Engineer: How does a helical binder grip a patch where aromatic rings and leucines lie among lysines, arginines and glutamates? It has to cover the oily surface while accommodating the charges around it. The target is a GIY-YIG nuclease family protein from Bacteroidota.

Its sequence is: MFFVYILFSEKFDKYYVGQTNDFTDRLKRHNDGYDGFTKPYRPWIKALVLEKQTRAEAMELERKLKNLSKQRLIAFISKYRVE

The starting 94-residue minibinder is: SEEEDEESASKILKELRKIIVKNTKAARKVYKNSKDKKEIKKAARKAARALVKVDKLFDKLKKYKLSKKQKKVHSKLEDLDVELLVILDKLEAR

Analyst: The structures and binding outcomes are all computed by a model, with none measured. At the start, the binder's third helix lays Val82, Leu85 and Val86 against target Phe76, while acidic binder residues pair with target Lys52, Lys64, Arg72 and Lys79.

Engineer: Evaluate Lys90→Asn in that helix: better binder, worse binder, or equivalent?

Analyst: Predicted to be equivalent, so the start remains the current lead. Lys90 lies against target Tyr80 and Glu83 and hydrogen-bonds to their backbone. The shorter asparagine only grazes Tyr80, and binder Glu83 stops resting on target Lys79. Those contacts appear dispensable here.

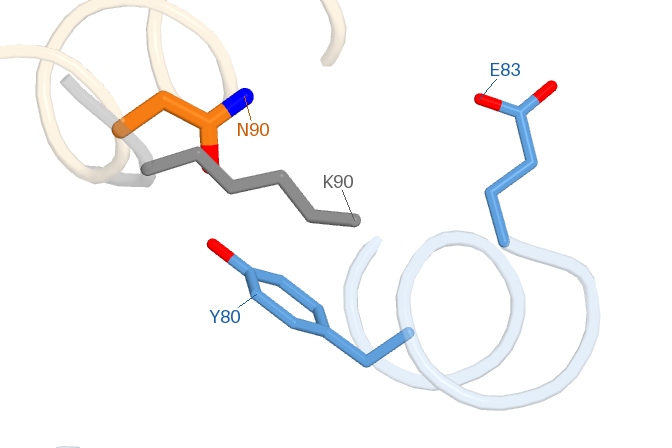
Lys90→Asn near target Tyr80 and Glu83, with the old side chain gray, the new one orange and target residues blue. Each close-up shows one of several predicted models, with close polar atoms joined by dashes; the description keeps to bonds found in a majority of the models.

Engineer: For Asp81→Tyr, also in the third helix, which way does binding move?

Analyst: Upward: predicted binding improves. The aspartate has no lasting partner, whereas the tyrosine reaches target Leu68. Binder Val82 also gains contact with target Ala75 and Lys79. The ring probably helps by covering nonpolar surface that a short acid cannot. This becomes the current lead.

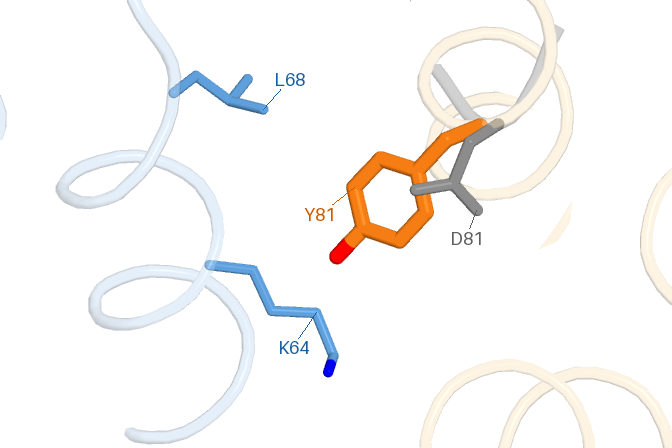
Asp81→Tyr with target Lys64 and Leu68.

Engineer: What's the verdict on Asn23→Ala in the first helix with Asp55→Leu in the second?

Analyst: Unfavorable: weaker predicted binding. Position 23 has no steady hold on the target either way. Asp55 forms salt bridges with target Arg63 and Lys64, despite sitting near target Glu60. Leucine cannot make these, and the binder settles differently, with Leu55 just brushing target Lys79. The lost bridges may matter, but this step doesn't separate the changes.

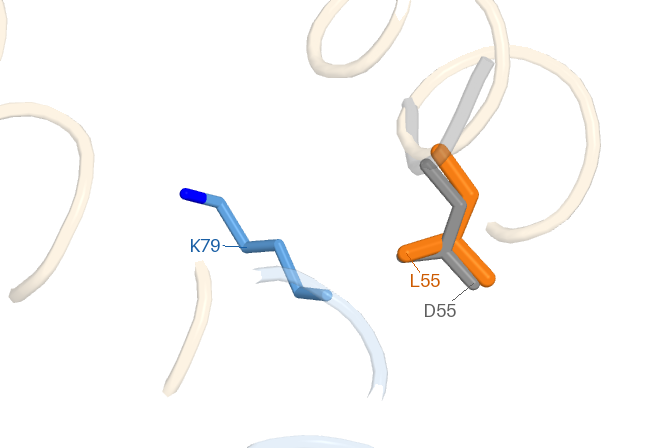
Asp55→Leu near target Lys79, with the old binder laid onto the new pose.

Engineer: Is Arg28→His, in the first helix, better, worse or equivalent?

Analyst: A worse binder, by prediction. Arg28 pairs with target Glu83, and histidine, shorter and mostly uncharged, loses that link. The binder's own Glu83 also loses its packing and salt bridge with target Lys79, so the cost may extend beyond the changed residue.

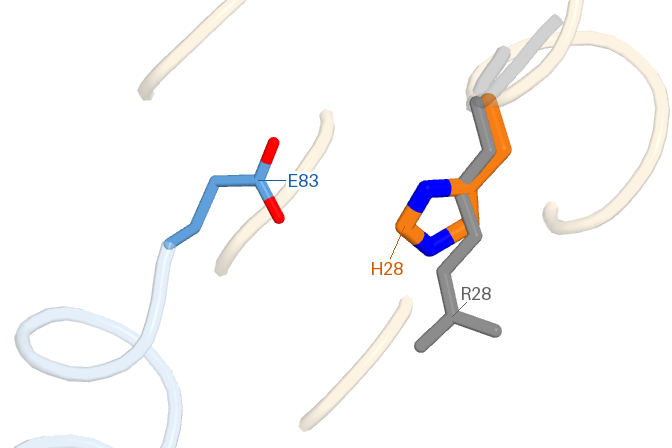
Arg28→His with target Glu83.

Engineer: Which direction does binding take with Leu51→Gln in the second helix and Val82→Tyr in the third?

Analyst: Steeply downward in the model. Leu51 rests on target Lys64, and Val82 nestles among target Arg72, Ala75, Phe76 and Lys79. The variant has no reliable placement, so its contacts can't be read. A tyrosine might overcrowd the valine's niche, though the polar glutamine could also contribute.

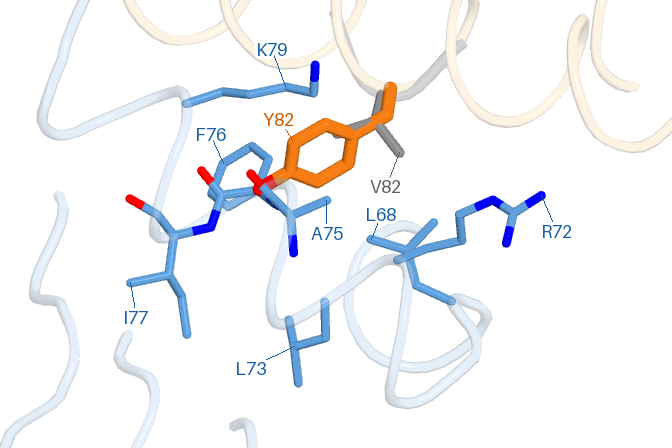
Val82→Tyr laid onto the earlier pose, among target Arg72, Ala75, Phe76 and Lys79.

Engineer: What's the verdict on Asp55→Leu paired with Asp89→Leu in the third helix?

Analyst: Indifferent: no real change in predicted binding, and neither change is kept. Asp55's bridges go, as do Asp89's salt bridge to target Lys52 and hydrogen bond to target Tyr80. The binder shifts, putting Leu55 against target Ser78 and Val82, and Leu89 against target Phe8 and Ala47. New nonpolar contacts may offset the losses, but that says little about how leucine suits the original arrangement.

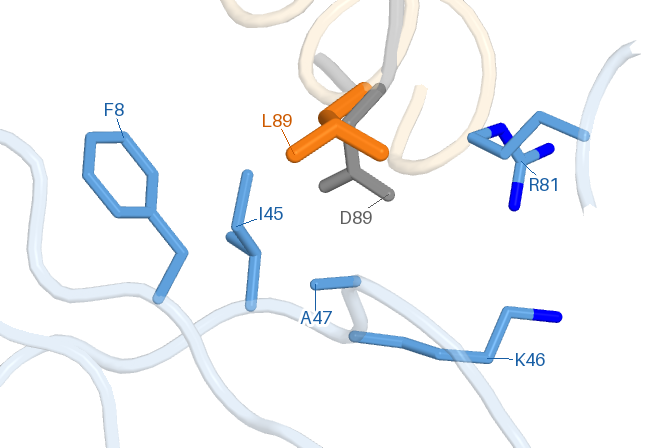
Asp89→Leu near target Phe8 and Ala47, with the old binder laid onto the new pose.

Engineer: Evaluate Arg28→Gly together with Val86→Glu.

Analyst: A far worse binder is predicted, with no dependable docking. Glycine cannot replace Arg28's bridge to target Glu83, and glutamate puts a charge where Val86 meets target Phe76, Lys79 and Tyr80. Stripping water from a carboxylate is costly, which is one plausible cause, although both changes remain suspects.

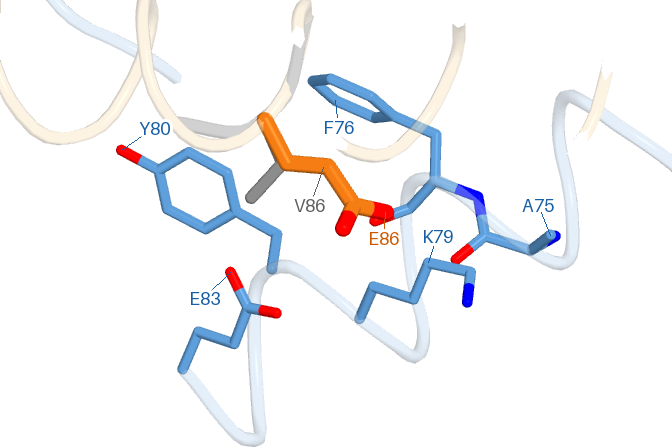
Val86→Glu laid onto the earlier pose, beside target Phe76, Lys79 and Tyr80.

Engineer: Where does binding go with Val86→Arg and Glu92→Trp, near the end of the third helix?

Analyst: Downward: modelled binding deteriorates greatly, and no convincing complex emerges. Arginine brings length and charge to Val86's largely aromatic surroundings, next to positive target Lys79. Tryptophan removes Glu92's like-charge encounter with target Glu57, but also its bridge to target Lys52. Either change could be responsible.

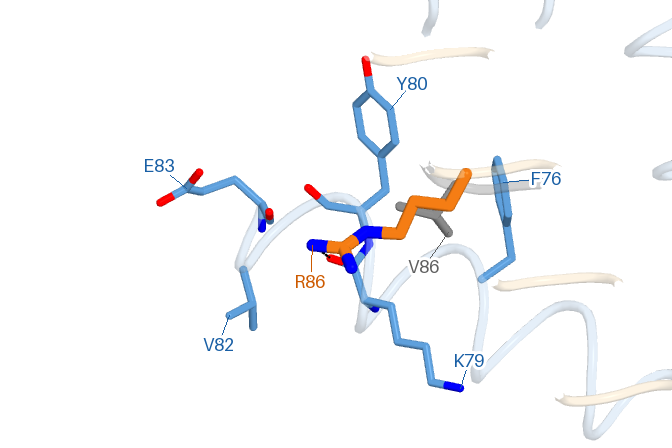
Val86→Arg with target Phe76, Lys79 and Tyr80.

Engineer: What's the verdict on Tyr31→Ile in the first helix?

Analyst: Indifferent, as predicted binding hardly moves. The tyrosine only skims target Glu83, and isoleucine has no regular partner. Binder Glu92 gains packing against target Lys52 and Glu57 without evident benefit. Position 31 seems peripheral, and the current lead stands.

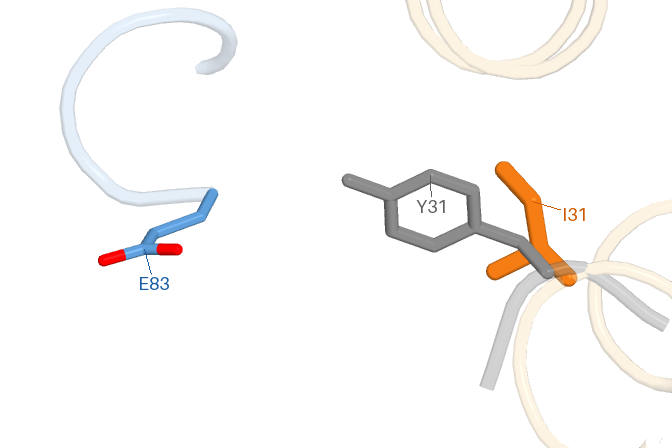
Tyr31→Ile with target Glu83.

Engineer: Does Val82→Met make a better, worse or equivalent binder?

Analyst: Worse, according to the model. Methionine reaches target Leu68 and keeps Lys79, but gives up Arg72, Ala75 and Phe76. Elsewhere, binder Leu51 leaves target Lys64, binder Tyr81 leaves Leu68, and binder Ser75 loses its backbone hydrogen bond to Arg72. Being hydrophobic is apparently not enough, as the longer chain seems to unsettle its neighbors.

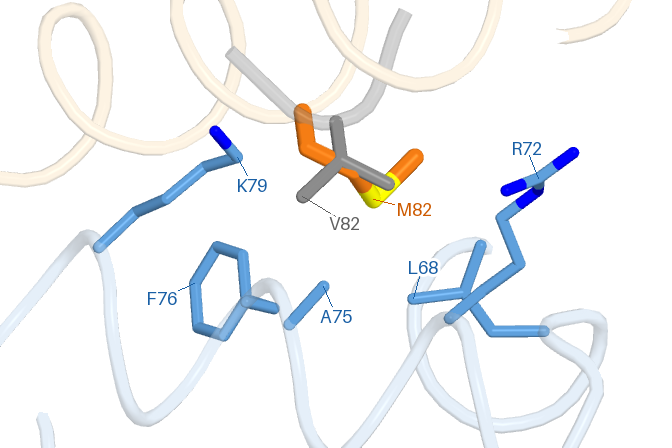
Val82→Met among target Leu68, Arg72, Ala75, Phe76 and Lys79.

Engineer: For Ser75→Lys in the third helix, what is the direction of any change?

Analyst: Downward: binding is expected to weaken. Ser75 holds target Arg72 by hydrogen bonding, including through the backbone. Lysine loses this and merely brushes target Gln71. A long, positive side chain is probably a poor neighbor for that arginine.

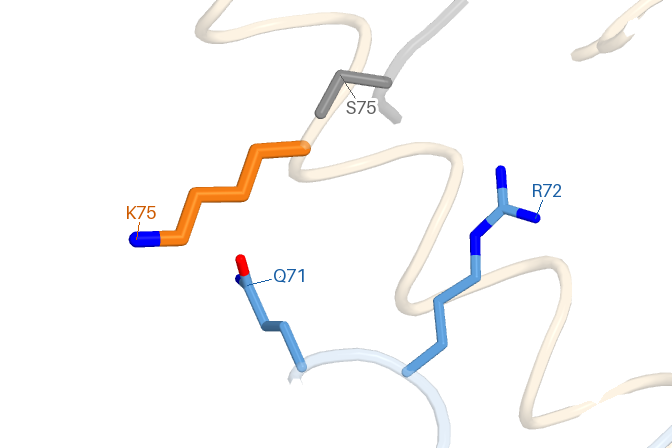
Ser75→Lys with target Gln71 and Arg72.

Engineer: What's the verdict on Asp89→Gly with Glu92→Lys?

Analyst: Strongly unfavorable: much weaker predicted binding, with the binder's position left uncertain. Both acids pair with target Lys52, and this step removes them while adding a positive charge nearby. Glycine also lacks a side chain to meet target Tyr80 and may loosen the helix. Their separate costs are unknown.

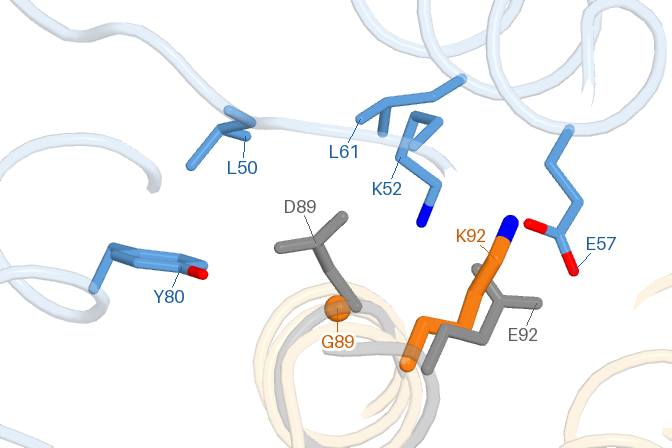
Asp89→Gly and Glu92→Lys laid onto the earlier pose, near target Lys52, Glu57 and Tyr80.

Engineer: Evaluate Val82→Tyr by itself.

Analyst: Predicted to be far worse, with no trustworthy bound arrangement. So the tyrosine is enough to do that damage without Leu51→Gln. Taken with the methionine result, it suggests that the space between target Arg72, Ala75, Phe76 and Lys79 suits a compact side chain.

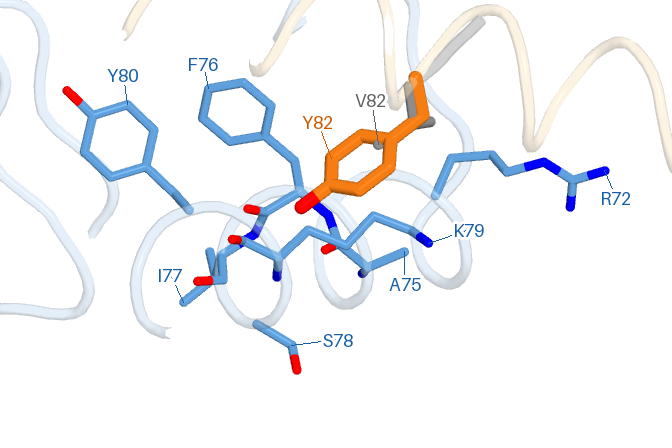
Val82→Tyr laid onto the earlier pose, beside target Arg72, Ala75, Phe76 and Lys79.

Engineer: Which way does Val52→Arg, in the second helix, move binding?

Analyst: Upward: computed binding improves. Valine makes no sustained contact, but arginine reaches target Glu60 and forms a salt bridge. Binder Asp55 no longer sits close to that like charge, and binder Glu92 gains packing on target Glu57. Giving Glu60 an oppositely charged partner is the likely benefit. Arg52 joins Tyr81 in the current lead.

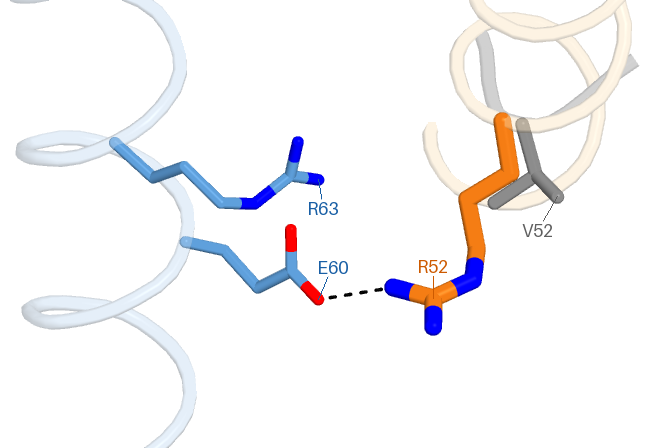
Val52→Arg with target Glu60 and Arg63.

Engineer: What's the verdict on Asp55→Ser with Val86→Asp?

Analyst: Very unfavorable: predicted binding is far weaker, and the model finds no settled placement. Serine lacks the charge for Asp55's bridges to target Arg63 and Lys64, while aspartate puts an acid where valine covers target Phe76 and Tyr80. Every charged replacement for Val86 so far fares badly, though always alongside another change.

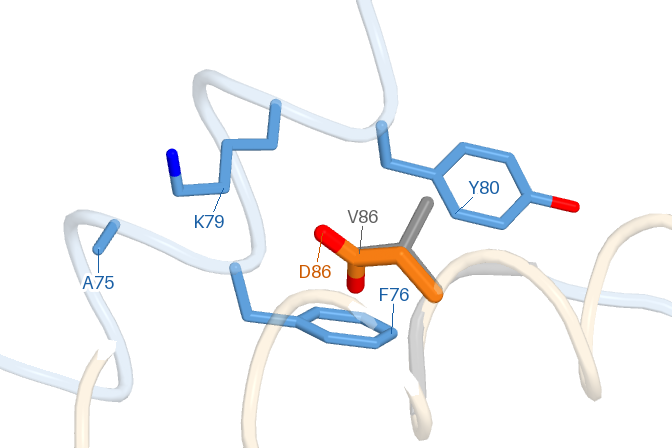
Val86→Asp laid onto the earlier pose, near target Phe76, Lys79 and Tyr80.

Engineer: Evaluate Leu51→Gly with Asp89→Gln: better, worse or equivalent?

Analyst: A far better binder, by prediction, and both changes enter the current lead. Gln89 trades the aspartate's salt bridge with target Lys52 for a hydrogen bond. It no longer hydrogen-bonds to target Tyr80, but lies against it and target Leu50, Leu61 and Phe76. Gly51 scarcely meets target Lys64, where leucine rested, and binder Tyr81 now hydrogen-bonds to that lysine, leaving target Leu68. Binder Leu85 and Glu92 lose packing on target Leu61 and Glu57, respectively. A longer, neutral side chain may suit the nonpolar surroundings of position 89, and glycine may make room around Lys64, but neither can take sole credit.

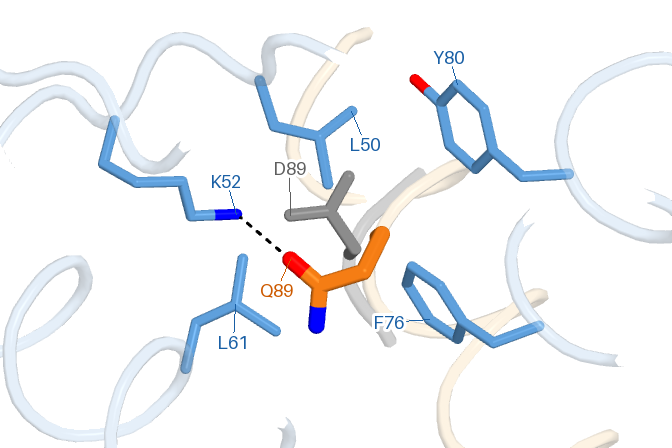
Asp89→Gln among target Leu50, Lys52, Leu61, Phe76 and Tyr80.

Engineer: For Arg52→Pro with Tyr81→Phe, what is the direction?

Analyst: Sharply downward for predicted binding. Proline loses the arginine's packing and bridge with target Glu60, and it tends to disrupt helices. Phenylalanine lacks the hydroxyl for bonding to target Lys64 and hardly reaches it. Binder Val82 also loses target Ala75. Both changes remove a polar link, so the cost may be shared.

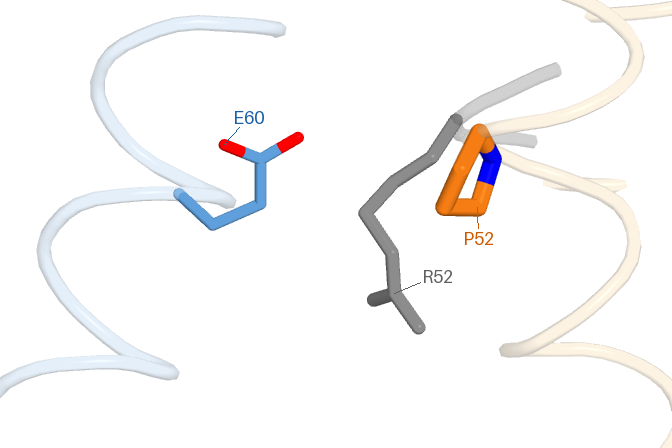
Arg52→Pro with target Glu60.

Engineer: What's the verdict on Glu83→Gln in the binder's third helix?

Analyst: Indifferent: no real change is predicted, so the current lead keeps its glutamate. Glutamine gives up the salt bridge with target Lys79 but still leans against it. That charge pair seems to add little, perhaps because water competes for it.

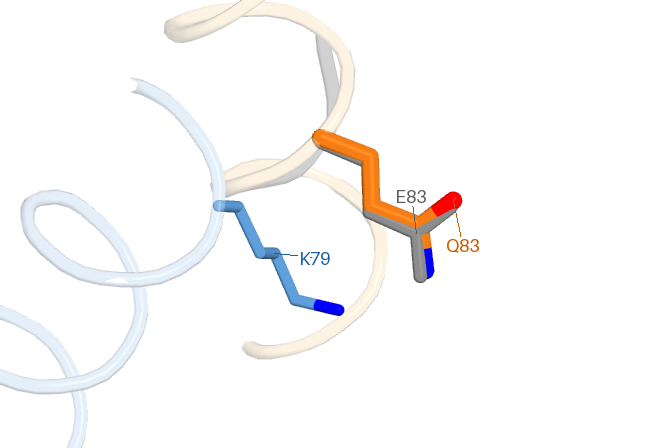
Binder Glu83→Gln with target Lys79.

Engineer: Evaluate Glu78→Asp with Val82→Tyr, both in the third helix.

Analyst: Far worse in the prediction, with no credible docking. Glu78 lies along target Arg72 and pairs with its charge, which a shorter acid might do less well. But replacing Val82, here against target Arg72, Ala75 and Phe76, with tyrosine is already very damaging alone in an earlier lead, so the aspartate's effect can't be judged.

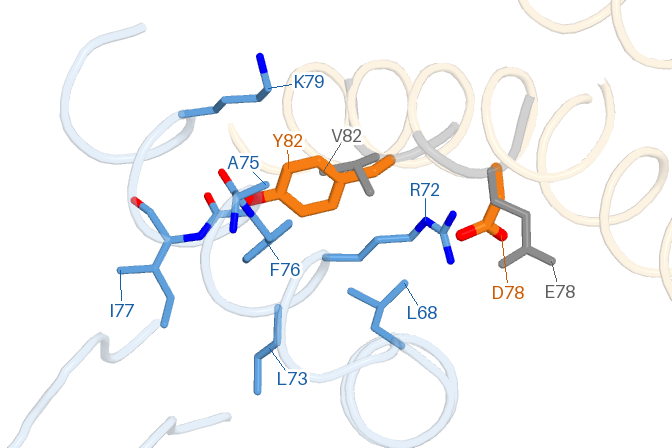
Val82→Tyr and Glu78→Asp laid onto the earlier pose, near target Arg72, Ala75 and Phe76.

Engineer: Which design comes out best overall?

Analyst: The one carrying Leu51→Gly, Val52→Arg, Asp81→Tyr and Asp89→Gln. It is predicted to bind far better than the start, with a confidently modelled interface.

Its sequence is: SEEEDEESASKILKELRKIIVKNTKAARKVYKNSKDKKEIKKAARKAARAGRKVDKLFDKLKKYKLSKKQKKVHSKLEDLYVELLVILQKLEAR

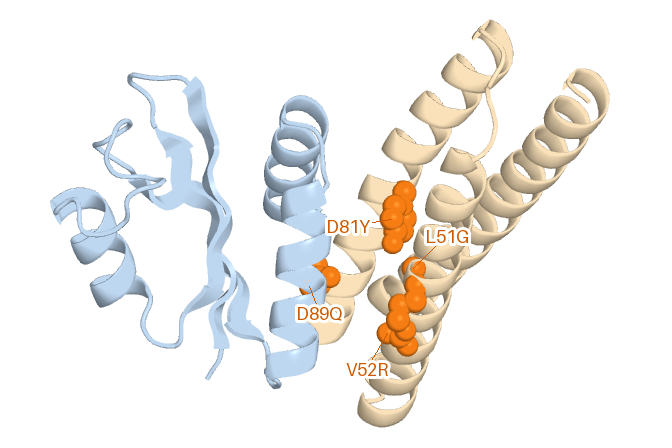
The whole final complex, with the target pale blue, the binder pale orange and side chains that differ from the start as orange spheres.

Engineer: What does this target want from a binder?

Analyst: The predictions favor a helix with a closely fitted nonpolar center: binder Val82, Leu85 and Val86 over target Phef76. The evidence for a compact side chain is clearest at 82, while Leu85 is supported only by its contacts. Beside that center, they favor tyrosine at 81, able to pack on target Leu68 or bond to target Lys64, and neutral Gln89 in combination with Gly51.

Around the edge, they favor matched charges and hydrogen bonds. Binder Arg28 and Arg52 reach target Glu83 and Glu60, and small, polar Ser75 holds target Arg72, each supported by a single change. Binder Glu78 and Asp79 also meet Arg72, Asp55 meets target Arg63 and Lys64, and Glu92 meets target Lys52, though their individual worth is unresolved. Binder positions 31, 83 and 90 tolerate the replacements tried.

The predictions argue against bulk at binder position 82, lysine at 75 and losing the arginine at 28. With less certainty, because those changes come in pairs, they also discourage charge at 86, proline at 52 and leaving target Lys52 without a polar partner.